Mutations in a minibinder against an HTH hxlR-type domain-containing protein

The target was an HTH hxlR-type domain-containing protein from Micromonosporaceae.

Target sequence: MQEFETFYAAVKLCGHRWTLEILTSLQQQPMRFTDLLQTIRPTPSAKSLNEALRRMQDRDLIGRSSNDEGLLYQLTPAGRQLIPLLLGFMQEIRQWAERYHDSAAPVTGTRPARRP

Starting binder sequence: STEELLEEYLELFSPEGSKKLIRAAAKQFKETKSKRLKRFYFKLFGIFVENFEDNHPEYFTSEDSKKLKKLVDEGDLDKFDEAEELAEKIMNN

A model of the two together, with the target as the first chain:
Amino acid sequence: MQEFETFYAAVKLCGHRWTLEILTSLQQQPMRFTDLLQTIRPTPSAKSLNEALRRMQDRDLIGRSSNDEGLLYQLTPAGRQLIPLLLGFMQEIRQWAERYHDSAAPVTGTRPARRP
Amino acid sequence: STEELLEEYLELFSPEGSKKLIRAAAKQFKETKSKRLKRFYFKLFGIFVENFEDNHPEYFTSEDSKKLKKLVDEGDLDKFDEAEELAEKIMNN
């Protein structure tokens, strides 16, 4: 098993198209496929959305169930717990990228101080 | 709010955000002397390229994208400069 595989998996997951949009939509309530198409902006193609949903099912982040109105997607406990971790991780990745893409931002961090 | 955090996430994977991620990984690859960390940053570079393609496939229309994917999959540290050059061509389409 390669070193850092858990970290690589997290970065891949965060960057897969529609991942956080699906998670945050389902955080509010279970939804049908058509509800997700209507909620997510910009509107995904049906093919893109289906592929994203399958990837997330394969990772146990969402599940499916049937009711009288058809197939509903819902968060698993793992999926629900992951949302704040992904959002925080992406904020840290953004800050890291701002420091290292050849911007002028200093790595050591200079904090302005206000003294009374 | 969740809405504000989602907007920041979408900006991070905009074309400009994706380019920053790729360039940051490339800079770290070049600045580290450790082969272990060079392999890490090359892999991270490759993941950001894959995410860029997933979110913005319109940039990935040529033989350059196939060559880049092969270089990333192979992970030969001696060919990183070639991988970076191909990524820059794709990003500057």
């Amino acid at each position: 098993m390669q070193e850092f595989e858990t970290f690589y998996a997290a970065v891949k997951l965060c960057g897969h198209r529609w991942t956080l949009e699906i998670l945050t939509s389902l955080q509010q309530q279970p939804m049908r496929f058509t509800d997700l198409l209507q909620t997510i902006r910009p509107t995904p193609s049906a093919k893109s959305l289906n592929e994203a949903l399958r990837r997330m099912q394969d990772r146990d982040l969402i599940g499916r169930s049937s009711n009288d109105e058809g197939l509903l997607y819902q968060l698993t406990p793992a999926g629900r717990q992951l949302i704040p971790l992904l959002l925080g991780f992406m904020q840290e990745i953004r800050q890291w990228a701002e420091r290292y893409h050849d911007s002028a931002a200093p790595v050591t961090g200079t904090r302005p101080a206000r003294r009374p | 709010s969740t809405e504000e955090l989602l907007e920041e996430y979408l900006e991070l994977f905009s074309p400009e955000g994706s380019k920053k991620l790729i360039r940051a990984a490339a800079k770290q690859f070049k600045e580290t002397k450790s082969k272990r960390l060079k392999r890490f940053y090359f892999k991270l570079f490759g993941i950001f390229v894959e995410n860029f393609e997933d979110n913005h496939p319109e940039y990935f229309t040529s033989e350059d994208s196939k060559k880049l994917k092969k270089l990333v999959d192979e992970g030969d540290l001696d060919k990183f400069d070639e991988a970076e050059e191909l990524a820059e061509k794709i990003m500057n389409n």

Every structure and outcome here reflects a computer prediction of the interface, not a laboratory measurement.

Mutant 1. With Arg23 to Leu in its second helix, the binder's predicted hold on the target stayed about the same. Arginine had rested against the target's His101, and leucine did likewise, which suggested that this contact did not need a positive charge. The starting sequence remained the working design, the one on which the next mutant was built and against which it was judged.

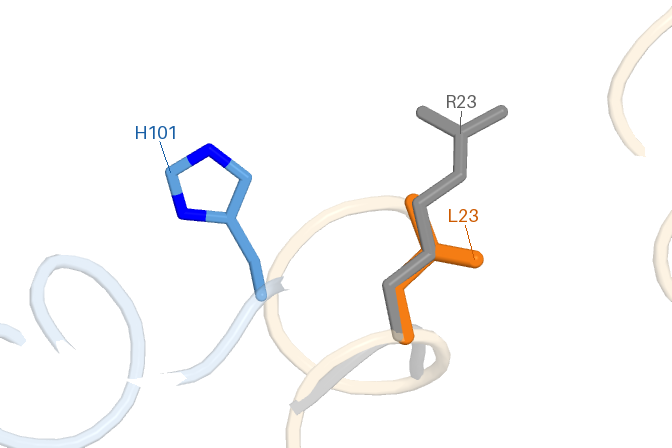
Arg23 to Leu, with the old side chain in gray, the new one in orange and the target's His101 in blue. Only one of the repeated predictions is pictured each time, with dashes for its possible hydrogen bonds; the description keeps to bonds found in a majority of the models.

Mutant 2. Binding was examined for Ala25 to Trp, also in the second helix, and the computed result was a large loss relative to the working design. Alanine had only grazed the target's Trp96, and with tryptophan the binder could not be placed reliably. The large indole ring probably lacked room, although no dependable structure was available to show a clash. Alanine was retained.

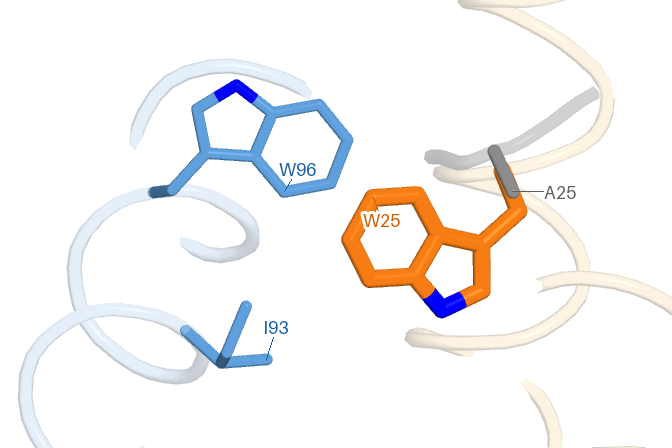
Ala25 to Trp, beside the target's Ile93 and Trp96.

Mutant 3. The modelled grip of the Leu5 to Ala mutant, altered in the first helix, neither tightened nor loosened appreciably. Both side chains touched the target's Leu87, so leucine's additional nonpolar surface appeared to contribute little. The mutation was not carried forward.

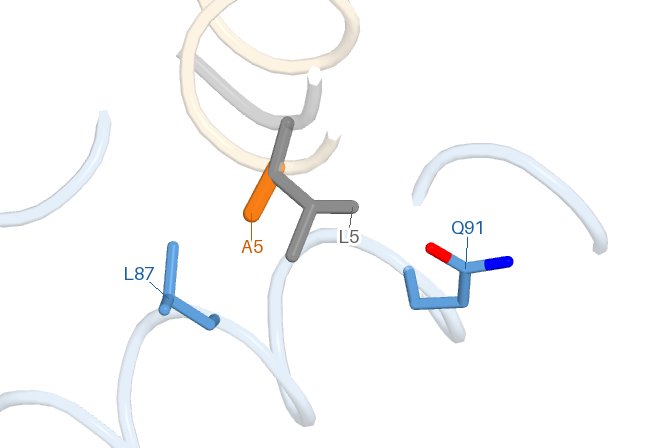
Leu5 to Ala, with the target's Leu87 and Gln91.

Mutant 4. For Ala24 to His, in the second helix, the predicted binding outlook was negative. Alanine had nestled among the target's Trp96, Ala97 and Tyr100, whereas the histidine mutant yielded no trustworthy arrangement of the complex. A site suited to a methyl group presumably had difficulty accepting a larger, polar ring. The working design was unchanged.

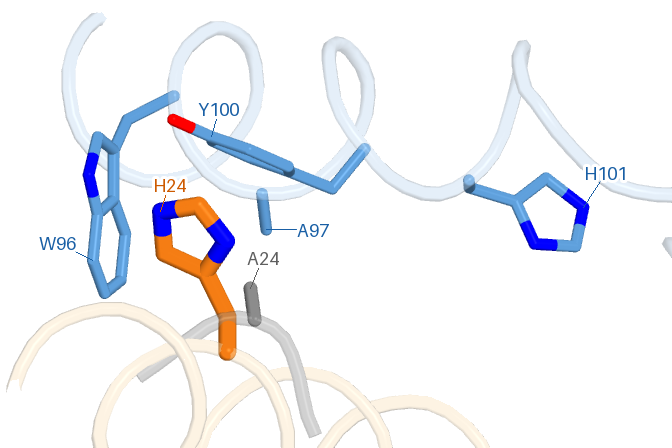
Ala24 to His, among the target's Trp96, Ala97, Tyr100 and His101.

Mutant 5. When Glu8 to Lys was assessed in the first helix, the mutant was predicted to bind about as strongly as the working design. Glutamate had made only glancing contact with the target's Gln91. Lysine brought a positive charge near the target's Arg94, while the binder's Tyr9 gained a contact with the target's Glu21. Any repulsion between the like charges seemed to be weak or offset. Glutamate stayed.

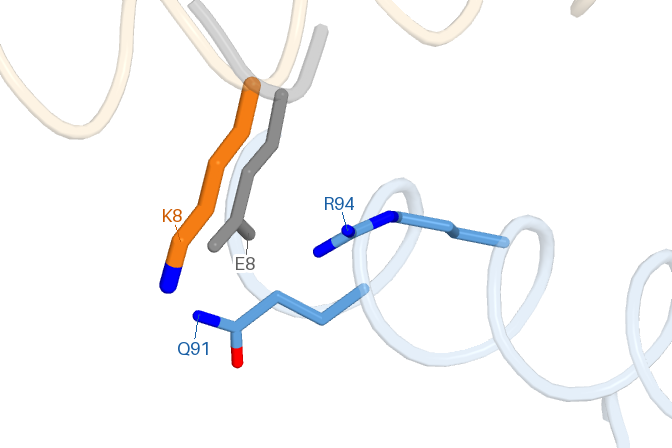
Glu8 to Lys, near the target's Gln91 and Arg94.

Mutant 6. Were the binder to take on both Lys43 to Arg and Asn55 to Glu in its third helix, the prediction indicated, a severe loss of binding would follow. Lys43 had lain against the target's Tyr8, close to its like-charged Lys12. Asn55 had hydrogen-bonded to the target's backbone at Gly15 and touched its Arg17. No reliable placement emerged for the mutant. Glutamate cannot donate a hydrogen bond as asparagine can, and arginine added bulk without removing the positive charge, but the two effects could not be separated. Both mutations were discarded.

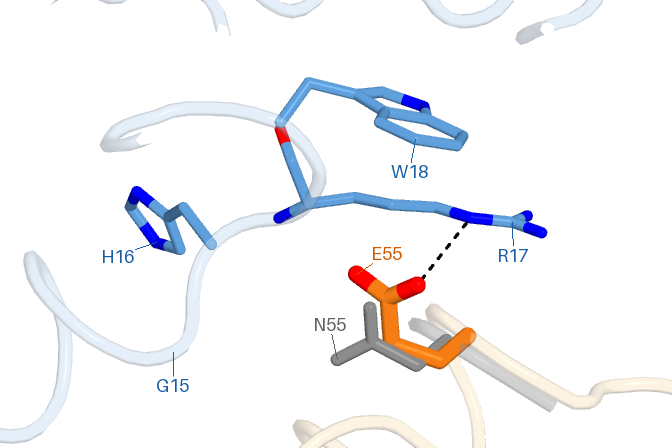
Asn55 to Glu, with the target's Gly15, His16, Arg17 and Trp18.

Mutant 7. With Lys20 to Leu in the second helix and Asn51 to Thr in the third, the binder's predicted hold loosened. Leucine still touched the target's Glu98 and His101 and also reached its Ala97, but could not replace lysine's salt bridge to Glu98. Threonine stayed against the target's Gly15 but lacked asparagine's hydrogen bond to the target's backbone at Val11. The binder's Arg23 and Ala24 also parted from the target's His101 and Tyr100, respectively. Either missing polar interaction might have explained the decline, and neither mutation was kept.

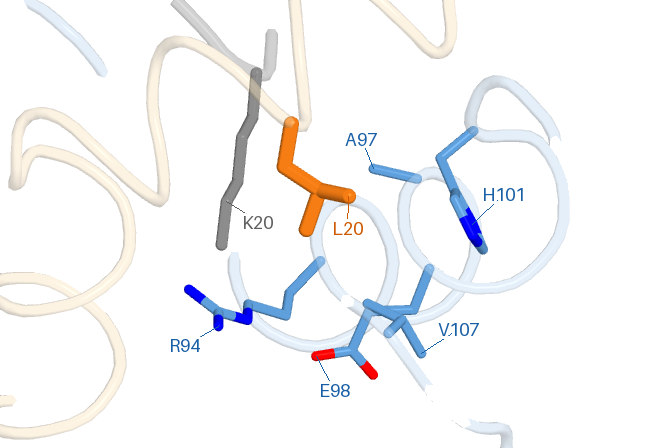
Lys20 to Leu, with the target's Arg94, Ala97, Glu98 and His101.

Mutant 8. Binding was examined for Leu5 to Gln together with Leu6 to Tyr, both in the first helix, and the computed result was a gain over the working design. Like the leucines before them, Gln5 touched the target's Leu87 and Tyr6 touched the target's Leu20. In the third helix, the binder's Asp54 newly leaned on the target's Arg17. These contacts did not clearly explain the gain, and neither mutation could be credited alone. The double mutant became the working design.

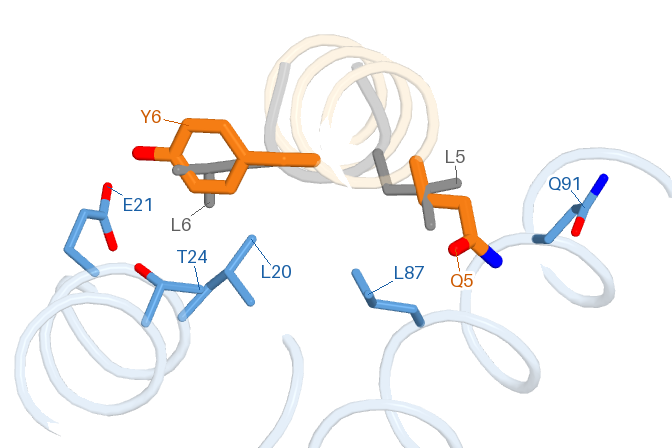
Leu5 to Gln and Leu6 to Tyr, with the target's Leu20, Glu21, Thr24, Leu87 and Gln91.

Mutant 9. The modelled grip of the Gln28 to Ile mutant, altered in the second helix, loosened. Glutamine had touched the target's Trp96 and Tyr100, but isoleucine reached only Trp96, and the binder shifted. Its Phe13, Lys20 and Leu21 picked up the target's Leu87, Arg94 and Met90, respectively, while its Gln5 left Leu87 and its Tyr9 lost both a contact and a hydrogen bond with the target's Cys14. A shorter, branched side chain perhaps spanned the two aromatic rings less well. Glutamine was retained.

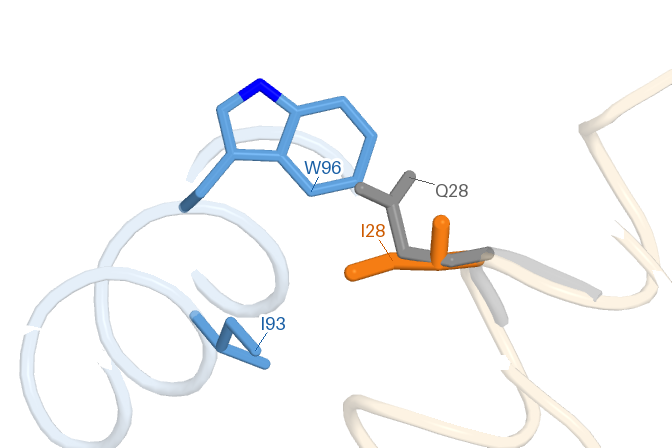
Gln28 to Ile, with the old binder laid onto the new pose beside the target's Ile93 and Trp96.

Mutant 10. For Tyr9 to Ala, in the first helix, the predicted binding outlook was positive. Tyrosine had touched the target's Cys14, Leu20, Leu86 and Met90 and hydrogen-bonded to the Cys14 backbone. Alanine kept only Met90, but its neighbors found new partners. The binder's Tyr6 exchanged the target's Leu20 for Gln27, the binder's Leu10 took up Leu20, and its Leu12 reached the target's Ile93. Removing the ring may have let the helix settle more favorably, outweighing the contacts surrendered. The mutation joined the working design.

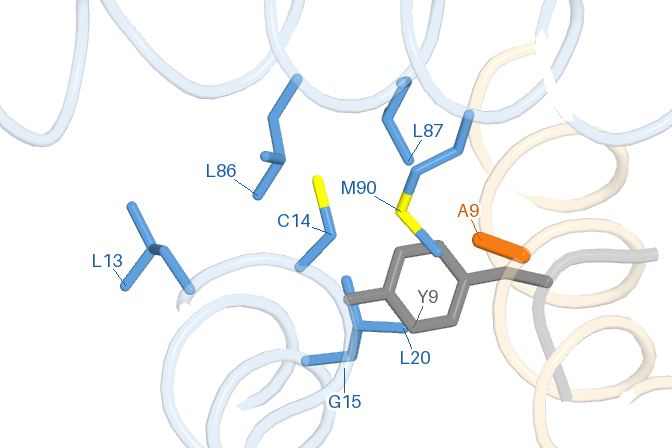
Tyr9 to Ala, with the target's Cys14, Leu20, Leu86 and Met90.

Mutant 11. When Lys33 to Ser was assessed, in the loop between the second and third helices, the mutant was expected to bind about as strongly as the working design. Neither side chain made a lasting contact with the target, which probably explained why length and charge mattered little. Lysine stayed.

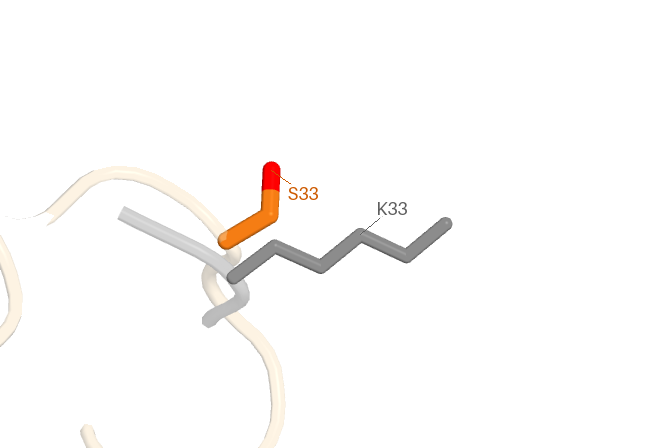
Lys33 to Ser, with no target residue near enough to be drawn.

Mutant 12. Were the binder to acquire Ala25 to Phe in its second helix, the calculation indicated, binding would fall sharply. Alanine had just brushed the target's Trp96, and phenylalanine, like tryptophan earlier, left the binder's placement uncertain. Together the two mutants suggested that this position had no space for an aromatic ring, despite its sparse contact with the target. The mutation was dropped.

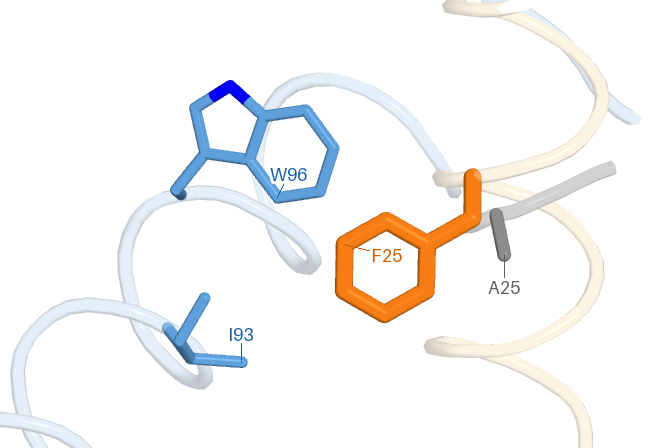
Ala25 to Phe, beside the target's Ile93 and Trp96.

Mutant 13. With Ala24 to Arg in the second helix, the binder's predicted hold loosened greatly. Arginine preserved alanine's contacts with the target's Trp96, Ala97 and Tyr100 and added a hydrogen bond to the Trp96 backbone, but lost the target's His101. The binder's Lys20 no longer lay against the target's Glu98 and His101, nor its Tyr6 against the target's Gln27. As with histidine, bulk was the likely difficulty, and the new hydrogen bond evidently did not compensate. Alanine was kept.

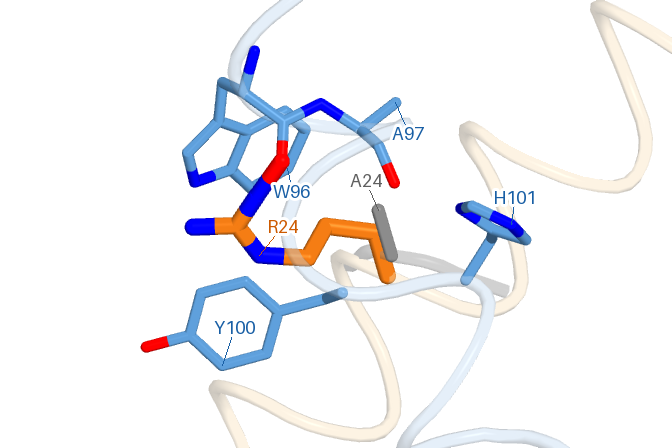
Ala24 to Arg, among the target's Trp96, Ala97, Tyr100 and His101.

Mutant 14. Binding was examined for Lys20 to His, in the second helix, and the computed result was a large loss relative to the working design. Histidine still touched the target's His101 but lost the contact and salt bridge with its Glu98. Also gone were contacts from the binder's Tyr6 and Arg23 to the target's Gln27 and His101, respectively, and a hydrogen bond from the binder's Lys27 to the target's Asp102 backbone. Histidine is shorter than lysine and mostly uncharged, so the result pointed to the salt bridge, consistent with the double mutant that carried leucine here. Lysine was retained.

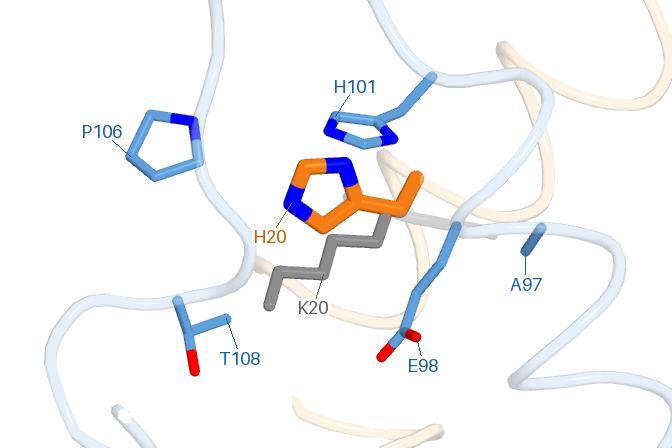
Lys20 to His, with the target's Ala97, Glu98, His101 and Pro106.

Mutant 15. The modelled grip of the Tyr6 to Ile mutant, altered in the first helix, was about the same as the working design's. Isoleucine maintained tyrosine's contacts with the target's Thr24 and Leu87 but gave up the contact and hydrogen bond with its Gln27. The binder's Gln5 also left the target's Leu87. Those interactions thus appeared dispensable in this setting. The working design kept tyrosine.

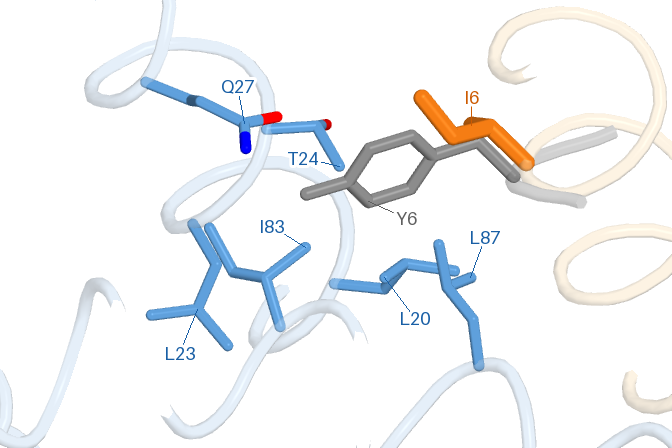
Tyr6 to Ile, with the target's Leu20, Leu23, Thr24, Gln27 and Leu87.

Mutant 16. For Asn55 to Arg, in the third helix, the predicted binding outlook was positive. Arginine preserved asparagine's hydrogen bond to the target's Gly15 backbone and its contact with the target's Arg17. It added a hydrogen bond to the target's His16 backbone, another between its own backbone and Arg17, and a salt bridge to the target's Glu21. Elsewhere, the binder's Glu8 formed a salt bridge with the target's Arg94. A long, positive side chain rich in hydrogen-bond donors seemed to suit a loop with available carbonyl groups and an acidic neighbor. The same chemistry might have disfavored glutamate here, although that mutation was never tried alone. Arginine was adopted.

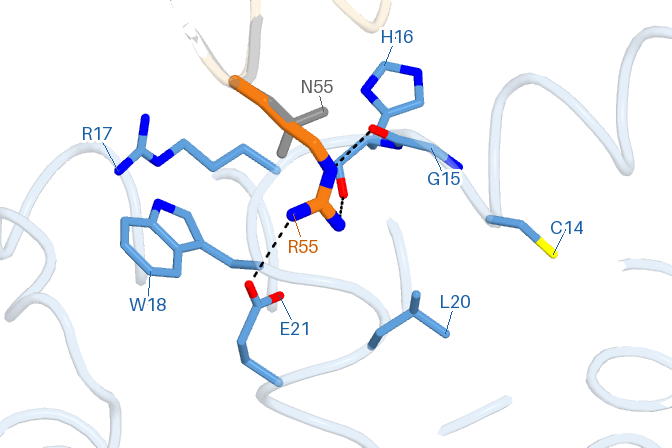
Asn55 to Arg, with the target's Gly15, His16, Arg17 and Glu21.

The best design overall combined Leu5 to Gln, Leu6 to Tyr, Tyr9 to Ala and Asn55 to Arg, and was predicted to bind far better than the starting binder, with a confidently modelled interface.

Final binder sequence: STEEQYEEALELFSPEGSKKLIRAAAKQFKETKSKRLKRFYFKLFGIFVENFEDRHPEYFTSEDSKKLKKLVDEGDLDKFDEAEELAEKIMNN

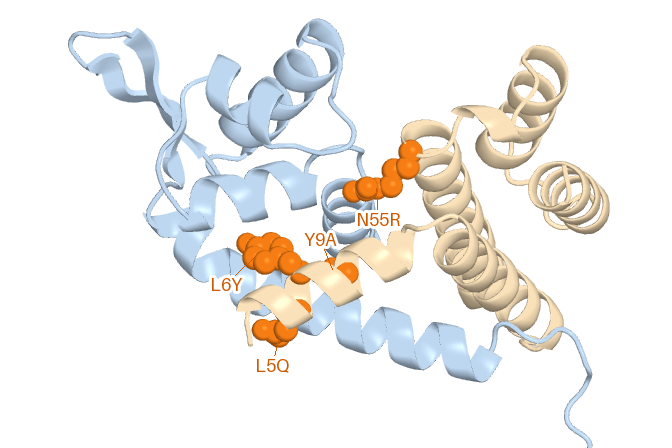
The whole final complex, with the target in pale blue, the binder in pale orange and the side chains that differ from the start as orange spheres.

Against this target, the predictions favored an interface spread over three binder helices. In the first, a small residue at position 9 was preferred to tyrosine, with the binder's nonpolar Leu10, Leu12 and Phe13 covering the surface around the target's Leu20 and Met90. The binder's Gln5 and Tyr6 were favored as a pair, although isoleucine later served about equally well at position 6.

In the second helix, the predictions favored a long, positive side chain at position 20 to meet the target's Glu98, alanine at positions 24 and 25, and glutamine at position 28 against the target's Trp96 and Tyr100. The changes to avoid were added bulk at 24 or 25, loss of the charge at 20, and isoleucine at 28.

In the third helix, the binder's Phe40, Leu44, Ile47 and Phe48 covered the target's nonpolar patch of Phe4, Phe7, Tyr8, Val11 and Trp96, although no mutant tested them. Beyond that patch, the binder's Asn51 and Asp54 hydrogen-bonded to the target's backbone, and the predictions favored arginine at position 55, where one side chain could engage both the target's loop and its Glu21.